# Nanobody designs against a Vibrio DUF2505 domain-containing protein

Target, a DUF2505 domain-containing protein from Vibrio: MKRIELVHAYAAPLDEVIRFFSETDLIEEKYSKLGARYTRVRELVETDDGFRTRTEREVPAQVPSVLKAVLGASNQIRQQEQWHWLDDDTISCDLVVEIVGVPVTVQGEMRLIAFDDNQRCENHVTISVSSSLPFVGSTLRDFVAKDIKRLAEAEYEHIQQQVAVSAA

Starting nanobody, numbered sequentially along the chain: EVQLVESGGGLVQAGGSLRLSCVASGITLGDGINAWYRQPPGNERDWVATILGDKIKYADSVKGRFTVSRDNAKNTLYLQMNSLEPEDTATYYCWDGSAKIWGQGTLVTVSS

Modelled complex:
């Protein structure tokens, strides 16, 4: 198992940042800027204590030749996010990412926390990647983890840039 | 056009045997990477066995009881399951790495 831990700080209210996870147009624009194609929000529903999303997208992959038997030139990604308000200042997410036809497990959590009377917030991200496939599973896990980290940092940069423009 | 089709599942008593088949069409299995996975009721899909070329590995829980093989003339992956236990009850899936494809699954029920 490979574990990724990130803290993403925003000089913006939690309410502005959460829109990039809860509004169809912002979700689609976000993934398009990250290089995904054919992004579709398949489900966006309110729940008793938050909301749930299911998304699909195609992500180009430039993988080492040893992984081409498993990852190919591009991959279909399915992502499920279940968001729960914990209190007035904190919303958490359980997330699952499927790489279609690839025997890897990607699971994670996000916790978005407001600070300074909602003048800024932080998103605390934990993602775990594992594969039990012998021979290539550790190489597959490590590459997927590295690529997920790169894309999560790019997502942060996109959101940070968008909320800074709005504040100005 | 490209698919894997499992067969050979069913109901069997503990201690019994079953042979699962996975026939590939639209692709050639060759000496690539193939695997068997299983999904017990209400649980996640678990790895069972992998074949890559002539190298084979098994999960500890099935080692010595299960045998994977590949017949390239028939373009078919096999799982011979012996000394079956109730804990082996699951839907069994075959997988091909090059096509990134799963079969539809075949249900194996082991009764005590």
């Amino acid at each position: 198992m490979k574990r990724i831990e990130l803290v993403h700080a925003y000089a913006a209210p939690l309410d502005e940042v959460i829109r990039f996870f809860s509004e169809t147009d912002l979700i689609e624009e976000k993934y398009s800027k990250l290089g995904a194609r054919y992004t579709r929000v398949r489900e966006l529903v309110e729940t008793d204590d938050g909301f749930r999303t299911r998304t699909e997208r195609e992500v180009p992959a430039q993988v080492p030749s040893v992984l081409k038997a498993v990852l190919g030139a591009s991959n279909q990604i399915r992502q499920q996010e279940q968001w729960h308000w914990l209190d007035d200042d904190t919303i958490s997410c359980d997330l699952v990412v499927e790489i279609v036809g690839v025997p890897v497990t990607v699971q994670g959590e996000m916790r978005l926390i407001a600070f300074d009377d909602n003048q800024r917030c932080e998103n605390h991200v934990t993602i775990s990647v594992s594969s039990s496939l012998p021979f290539v599973g550790s190489t597959l896990r490590d590459f997927v983890a590295k690529d997920i980290k790169r894309l999560a940092e790019a997502e942060y940069e996109h959101i940070q840039q968008q909320v800074a423009v709005s504040a100005a | 056009e490209v698919q894997l089709v499992e067969s050979g599942g069913g109901l069997v008593q503990a201690g019994g045997s079953l042979r699962l088949s996975c026939v590939a069409s639209g692709i050639t299995l060759g000496d690539g990477i193939n695997a068997w996975y299983r999904q017990p009721p209400g649980n996640e899909r678990d790895w069972v066995a992998t074949i890559l070329g002539d190298k084979i590995k098994y999960a500890d829980s099935v080692k010595g009881r299960f045998t994977v093989s590949r017949d390239n003339a028939k373009n078919t992956l096999y799982l011979q399951m012996n000394s079956l236990e109730p804990e082996d009850t699951a839907t069994y899936y075959c997988w091909d790495g090059s096509a990134k494809i799963w079969g539809q699954g075949t249900l194996v029920t082991v009764s005590s």

All structures and outcomes here came from computation, with nothing measured by experiment.

## 1. Binder position 100

Our model estimated that swapping K to R at position 100, in CDR3, greatly boosted binding. Both side chains lay against target V70, L71, G101 and V102, but R100 lacked the lysine's hydrogen bonds to N75 and the backbone of L71 and S74. Arginine's broad, flat tip may have covered these mostly nonpolar loops better. The swap was kept.

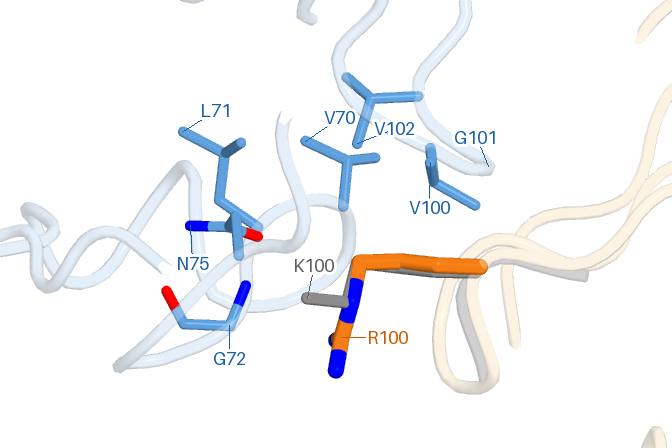
K to R at position 100 near target V70, L71, G101 and V102, with the old side chain gray, the new one orange and the target blue. The close-ups each come from a single predicted structure, whose polar contacts are dashed; the description keeps to bonds found in a majority of the models.

## 2. Binder position 52

The predicted outcome for L to V at position 52, compared with the best design so far, was a large loss. This CDR2 leucine had rested on target F135. The valine design could not be placed reliably on the target, so any explanation, such as shorter reach or branching next to the backbone, was tentative.

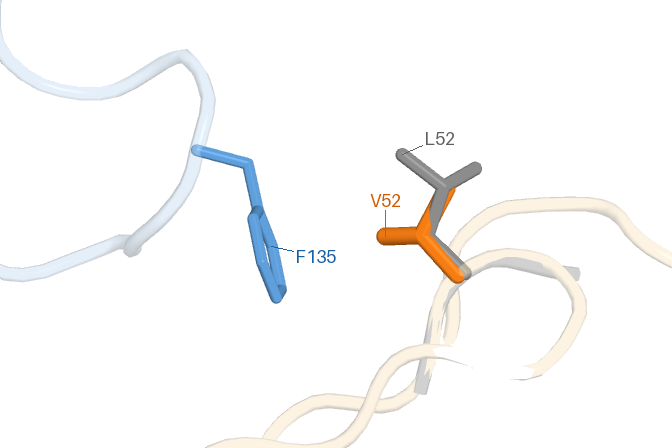
L to V at position 52, with target F135.

## 3. Binder position 101

The design with I to L at position 101, in CDR3, was predicted to bind more strongly. Either residue only grazed target G101, so the contacts did not explain the gain. L101 was carried forward with R100.

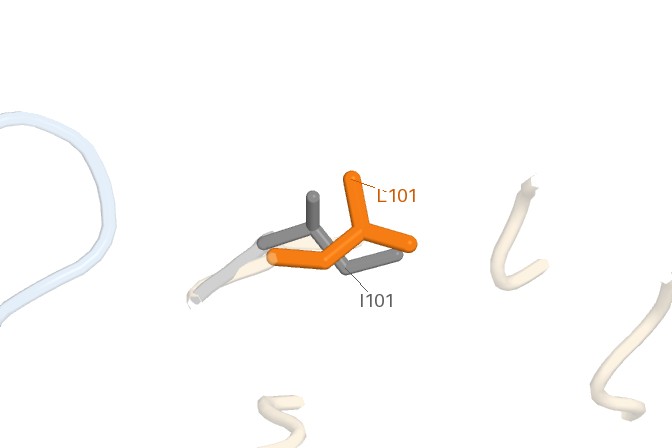
I to L at position 101, with no target residue close enough to draw.

## 4. Binder position 100

Going back from R to K at position 100 pushed predicted binding sharply downward. Lysine regained its hydrogen bonds to target L71, S74 and N75, but lacked the contact with G72 that arginine made in the best design so far. Those bonds apparently could not make up for arginine's fit.

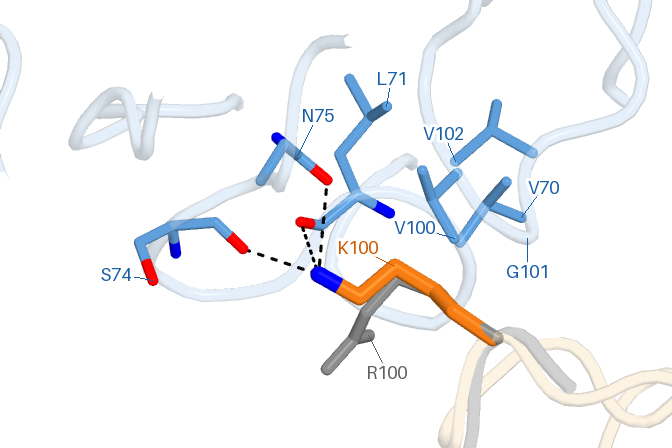
R to K at position 100, with target V70, L71, S74, N75, G101 and V102.

## 5. Binder position 55

Our model estimated that K to E at position 55, in CDR2, diminished binding. Both residues touched target F135. Lysine's longer hydrocarbon stem and positive charge may have suited an aromatic ring better than a carboxylate did, and K55 stayed.

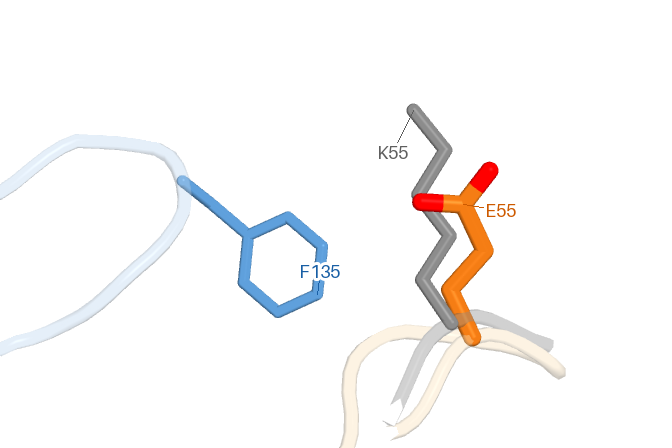
K to E at position 55, with target F135.

## 6. Binder position 52

Against the best design so far, the computed outcome for L to M at position 52 was a wash. Methionine preserved the contact with target F135, plausibly because it is also nonpolar and long enough to reach the ring. With no clear advantage to the swap, L52 remained.

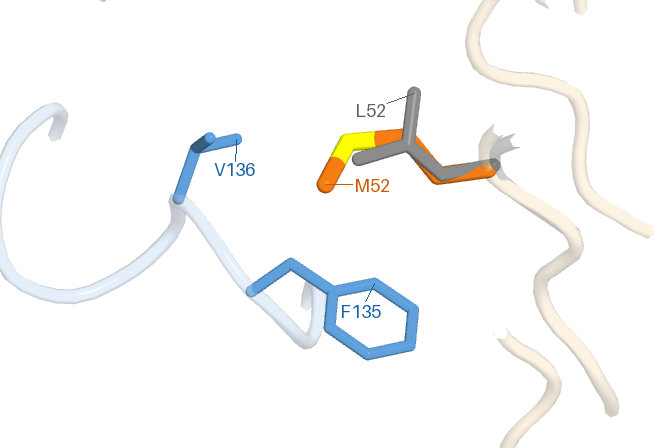
L to M at position 52, with target F135 and V136.

## 7. Binder position 100

The design with R to Q at position 100 was expected to bind far less strongly. Glutamine still met target V70, L71, G101 and V102 and formed hydrogen bonds to N75 and the V70 backbone, but it lost G72. As with lysine, added polar bonds seemed a poor substitute for arginine's coverage.

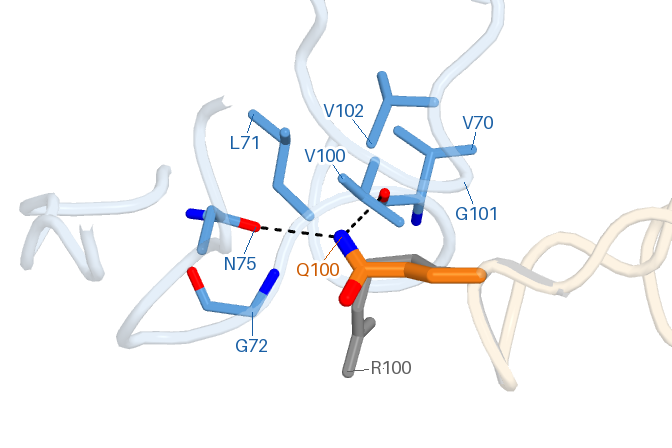
R to Q at position 100, with target V70, L71, G72, N75, G101 and V102.

## 8. Binder position 52

Swapping L to R at position 52 moved modelled binding downward. Arginine still lay against target F135, so the contact itself survived. A charged tip may have been less suitable on this hydrophobic patch than leucine or methionine.

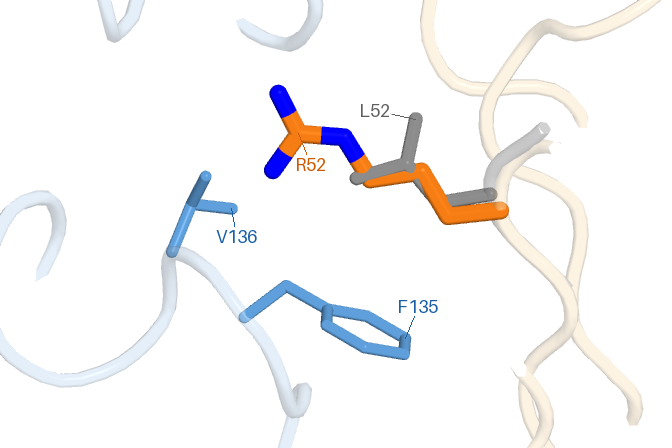
L to R at position 52, with target F135 and V136.

## 9. Binder position 97

Our model estimated that G to D at position 97, in CDR3, greatly diminished binding. The glycine had only brushed target A69 and V70, and the aspartate design gave no trustworthy bound structure. There may have been little room for a charged side chain, or the binder loop may have needed glycine's backbone freedom.

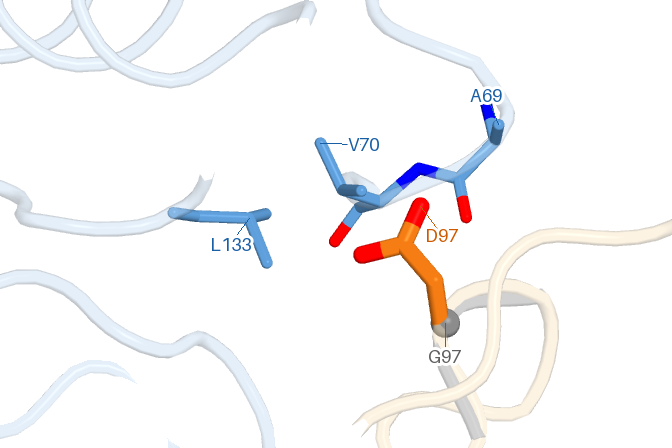
G to D at position 97, laid onto the earlier design's pose, with target A69, V70 and L133.

## 10. Binder position 98

For S to Y at position 98, in CDR3, the predicted outcome was a loss relative to the best design so far. Both residues made the same backbone-to-backbone hydrogen bond with target A69. The ring found no new partner, though the unchanged contact did not explain the decline.

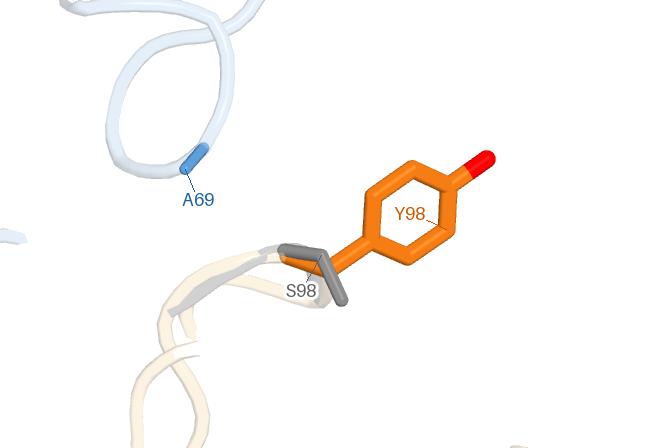
S to Y at position 98, with target A69.

## 11. Binder position 98

The design with S to F at position 98 was predicted to bind much more weakly. Its placement was too uncertain to tell whether the bond to target A69 survived. Together with the tyrosine result, this suggested that a bulky ring was unwelcome here, so S98 was retained.

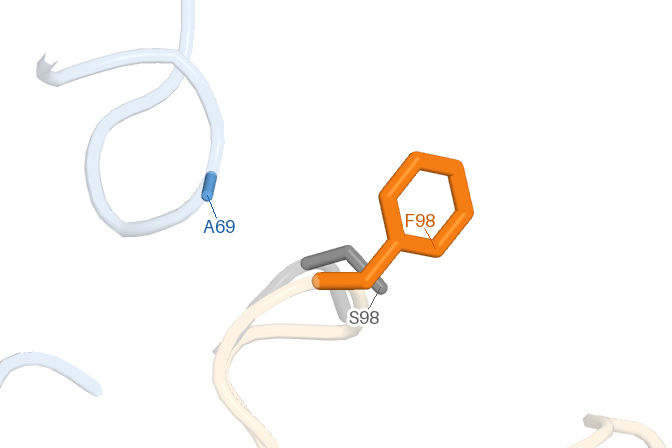
S to F at position 98, with target A69.

## 12. Binder position 100

Swapping R to H at position 100 drove computed binding steeply downward. Histidine touched target V70, L71, G101 and V102, and traded packing against G72 for hydrogen bonds to the backbone of V70 and G72. It is flat like arginine's tip but shorter and usually neutral, suggesting that reach or charge also mattered.

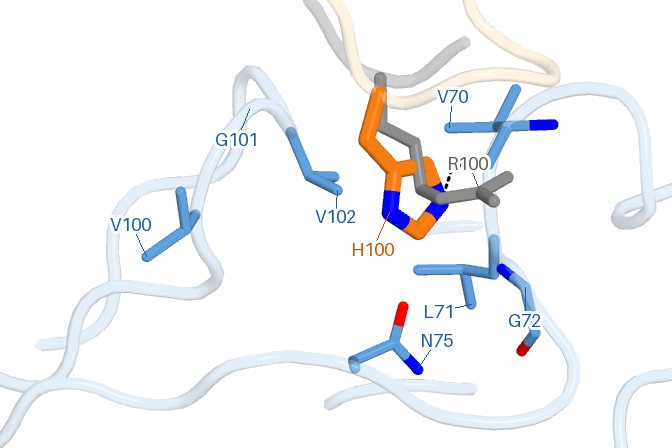
R to H at position 100, with target V70, L71, G72, G101 and V102.

## 13. Binder position 52

Our model estimated that L to I at position 52 weakened binding substantially. Isoleucine still contacted target F135 and matches leucine in size. Like valine, however, it branches at the first side-chain carbon, so shape near the backbone was a plausible cause of both large losses.

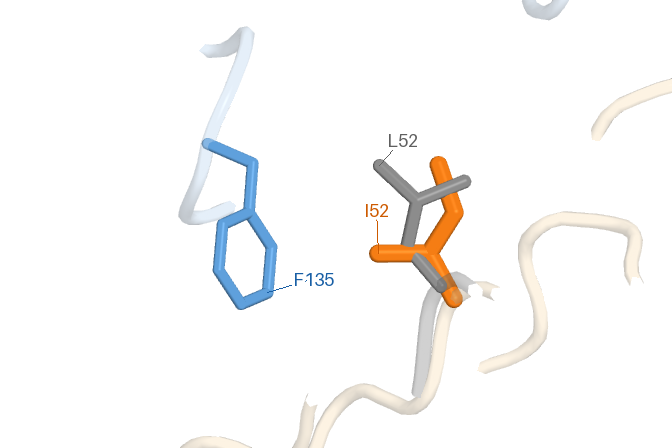
L to I at position 52, with target F135.

## 14. Binder position 50

The modelled outcome for T to Y at position 50, in CDR2, was a large loss against the best design so far. Threonine had sat against target P134 and F135, whereas tyrosine touched L133 instead. Binder L52 and K55 also lost F135, and binder K57 lost P134. The ring probably pushed this target loop away from CDR2, and new hydrogen bonds from binder R100 to target N75 and the S74 backbone did not compensate.

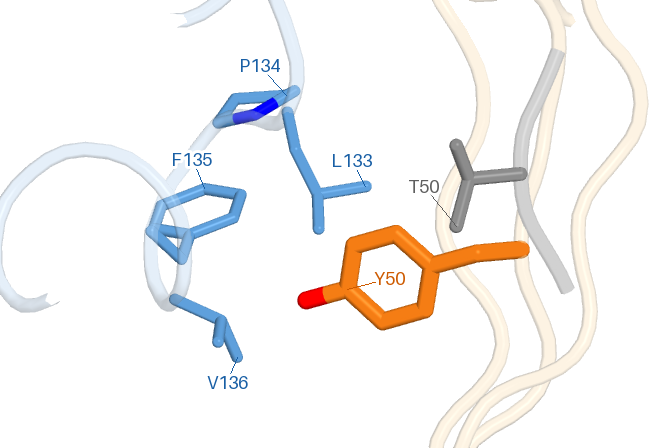
T to Y at position 50, with target L133, P134, F135 and V136.

## 15. Binder position 100

The design with R to Y at position 100 was expected to bind far less strongly. No dependable complex emerged, leaving the fate of arginine's contacts unknown. A rigid ring may have been unable to follow the surface around target V70 and G101.

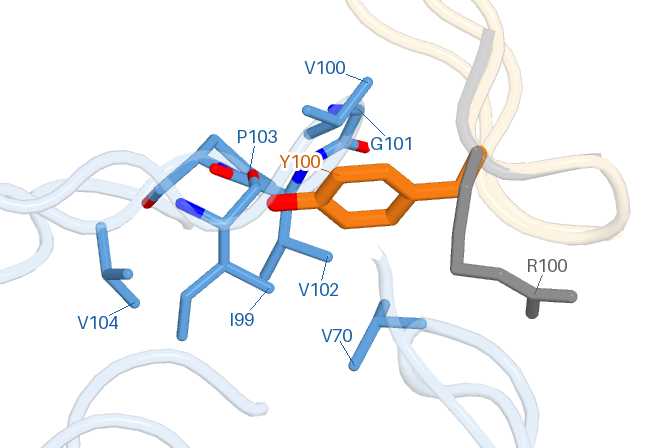
R to Y at position 100, laid onto the earlier design's pose, with target V70, G101, V102 and P103.

## 16. Binder position 50

Swapping T to V at position 50 pushed predicted binding upward. Valine held on to target P134 and F135 and added L133. Elsewhere, binder I33 gained target A69 and binder W47 formed hydrogen bonds with target S132, while binder W102 lost target P103. Replacing a hydroxyl with a methyl likely suited the hydrophobic loop without adding tyrosine's bulk. The swap was kept.

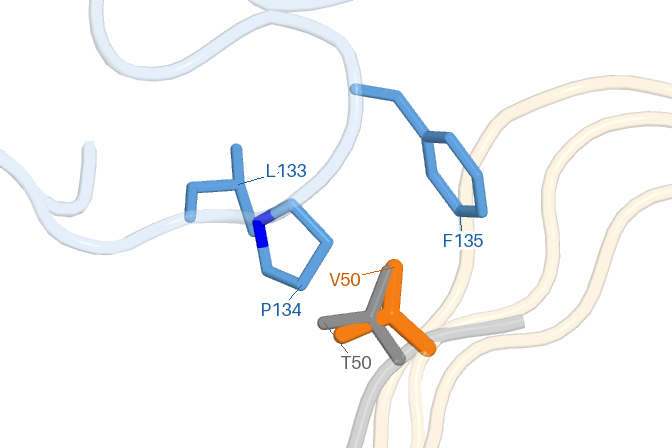
T to V at position 50, with target L133, P134 and F135.

## What the predictions favor

The best design overall carried V50, R100 and L101. It had a confidently modelled interface and was predicted to bind far more strongly than the starting nanobody.

Final sequence: EVQLVESGGGLVQAGGSLRLSCVASGITLGDGINAWYRQPPGNERDWVAVILGDKIKYADSVKGRFTVSRDNAKNTLYLQMNSLEPEDTATYYCWDGSARLWGQGTLVTVSS

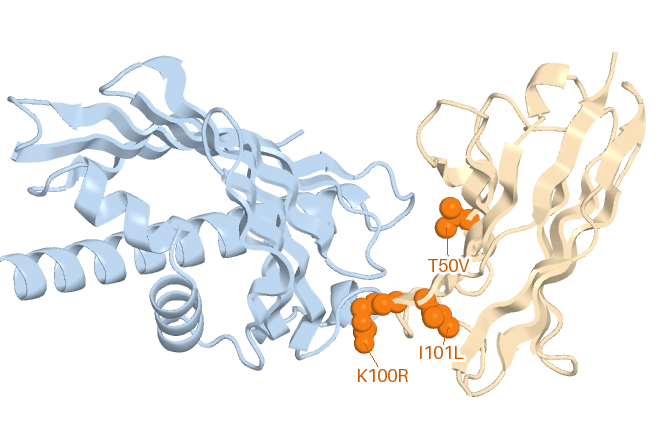
The final complex, with the target pale blue, the binder pale orange and the changed side chains as orange spheres.

The predictions favored close packing against the target's mostly hydrophobic loops. At target L133, P134 and F135, that meant a compact nonpolar residue at binder position 50, leucine or methionine at 52, and lysine over glutamate at 55. Binder I33, W47 and K57 also covered this loop, and binder D46 and W47 hydrogen-bonded to target S132, although none of these positions was varied.

At target V70, L71, G101 and V102, the predictions strongly favored arginine at binder position 100, even over residues that made more hydrogen bonds. Binder W95, also untested, bridged target V70, P103 and L133 and bonded to the G101 backbone. Glycine at binder position 97 and serine at 98 were preferred beside target A69, and leucine at binder position 101 for reasons the contacts did not reveal.

The swaps they argued against were aromatic rings at binder positions 50, 98 and 100, valine, isoleucine or arginine at 52, and acidic side chains at 55 and 97.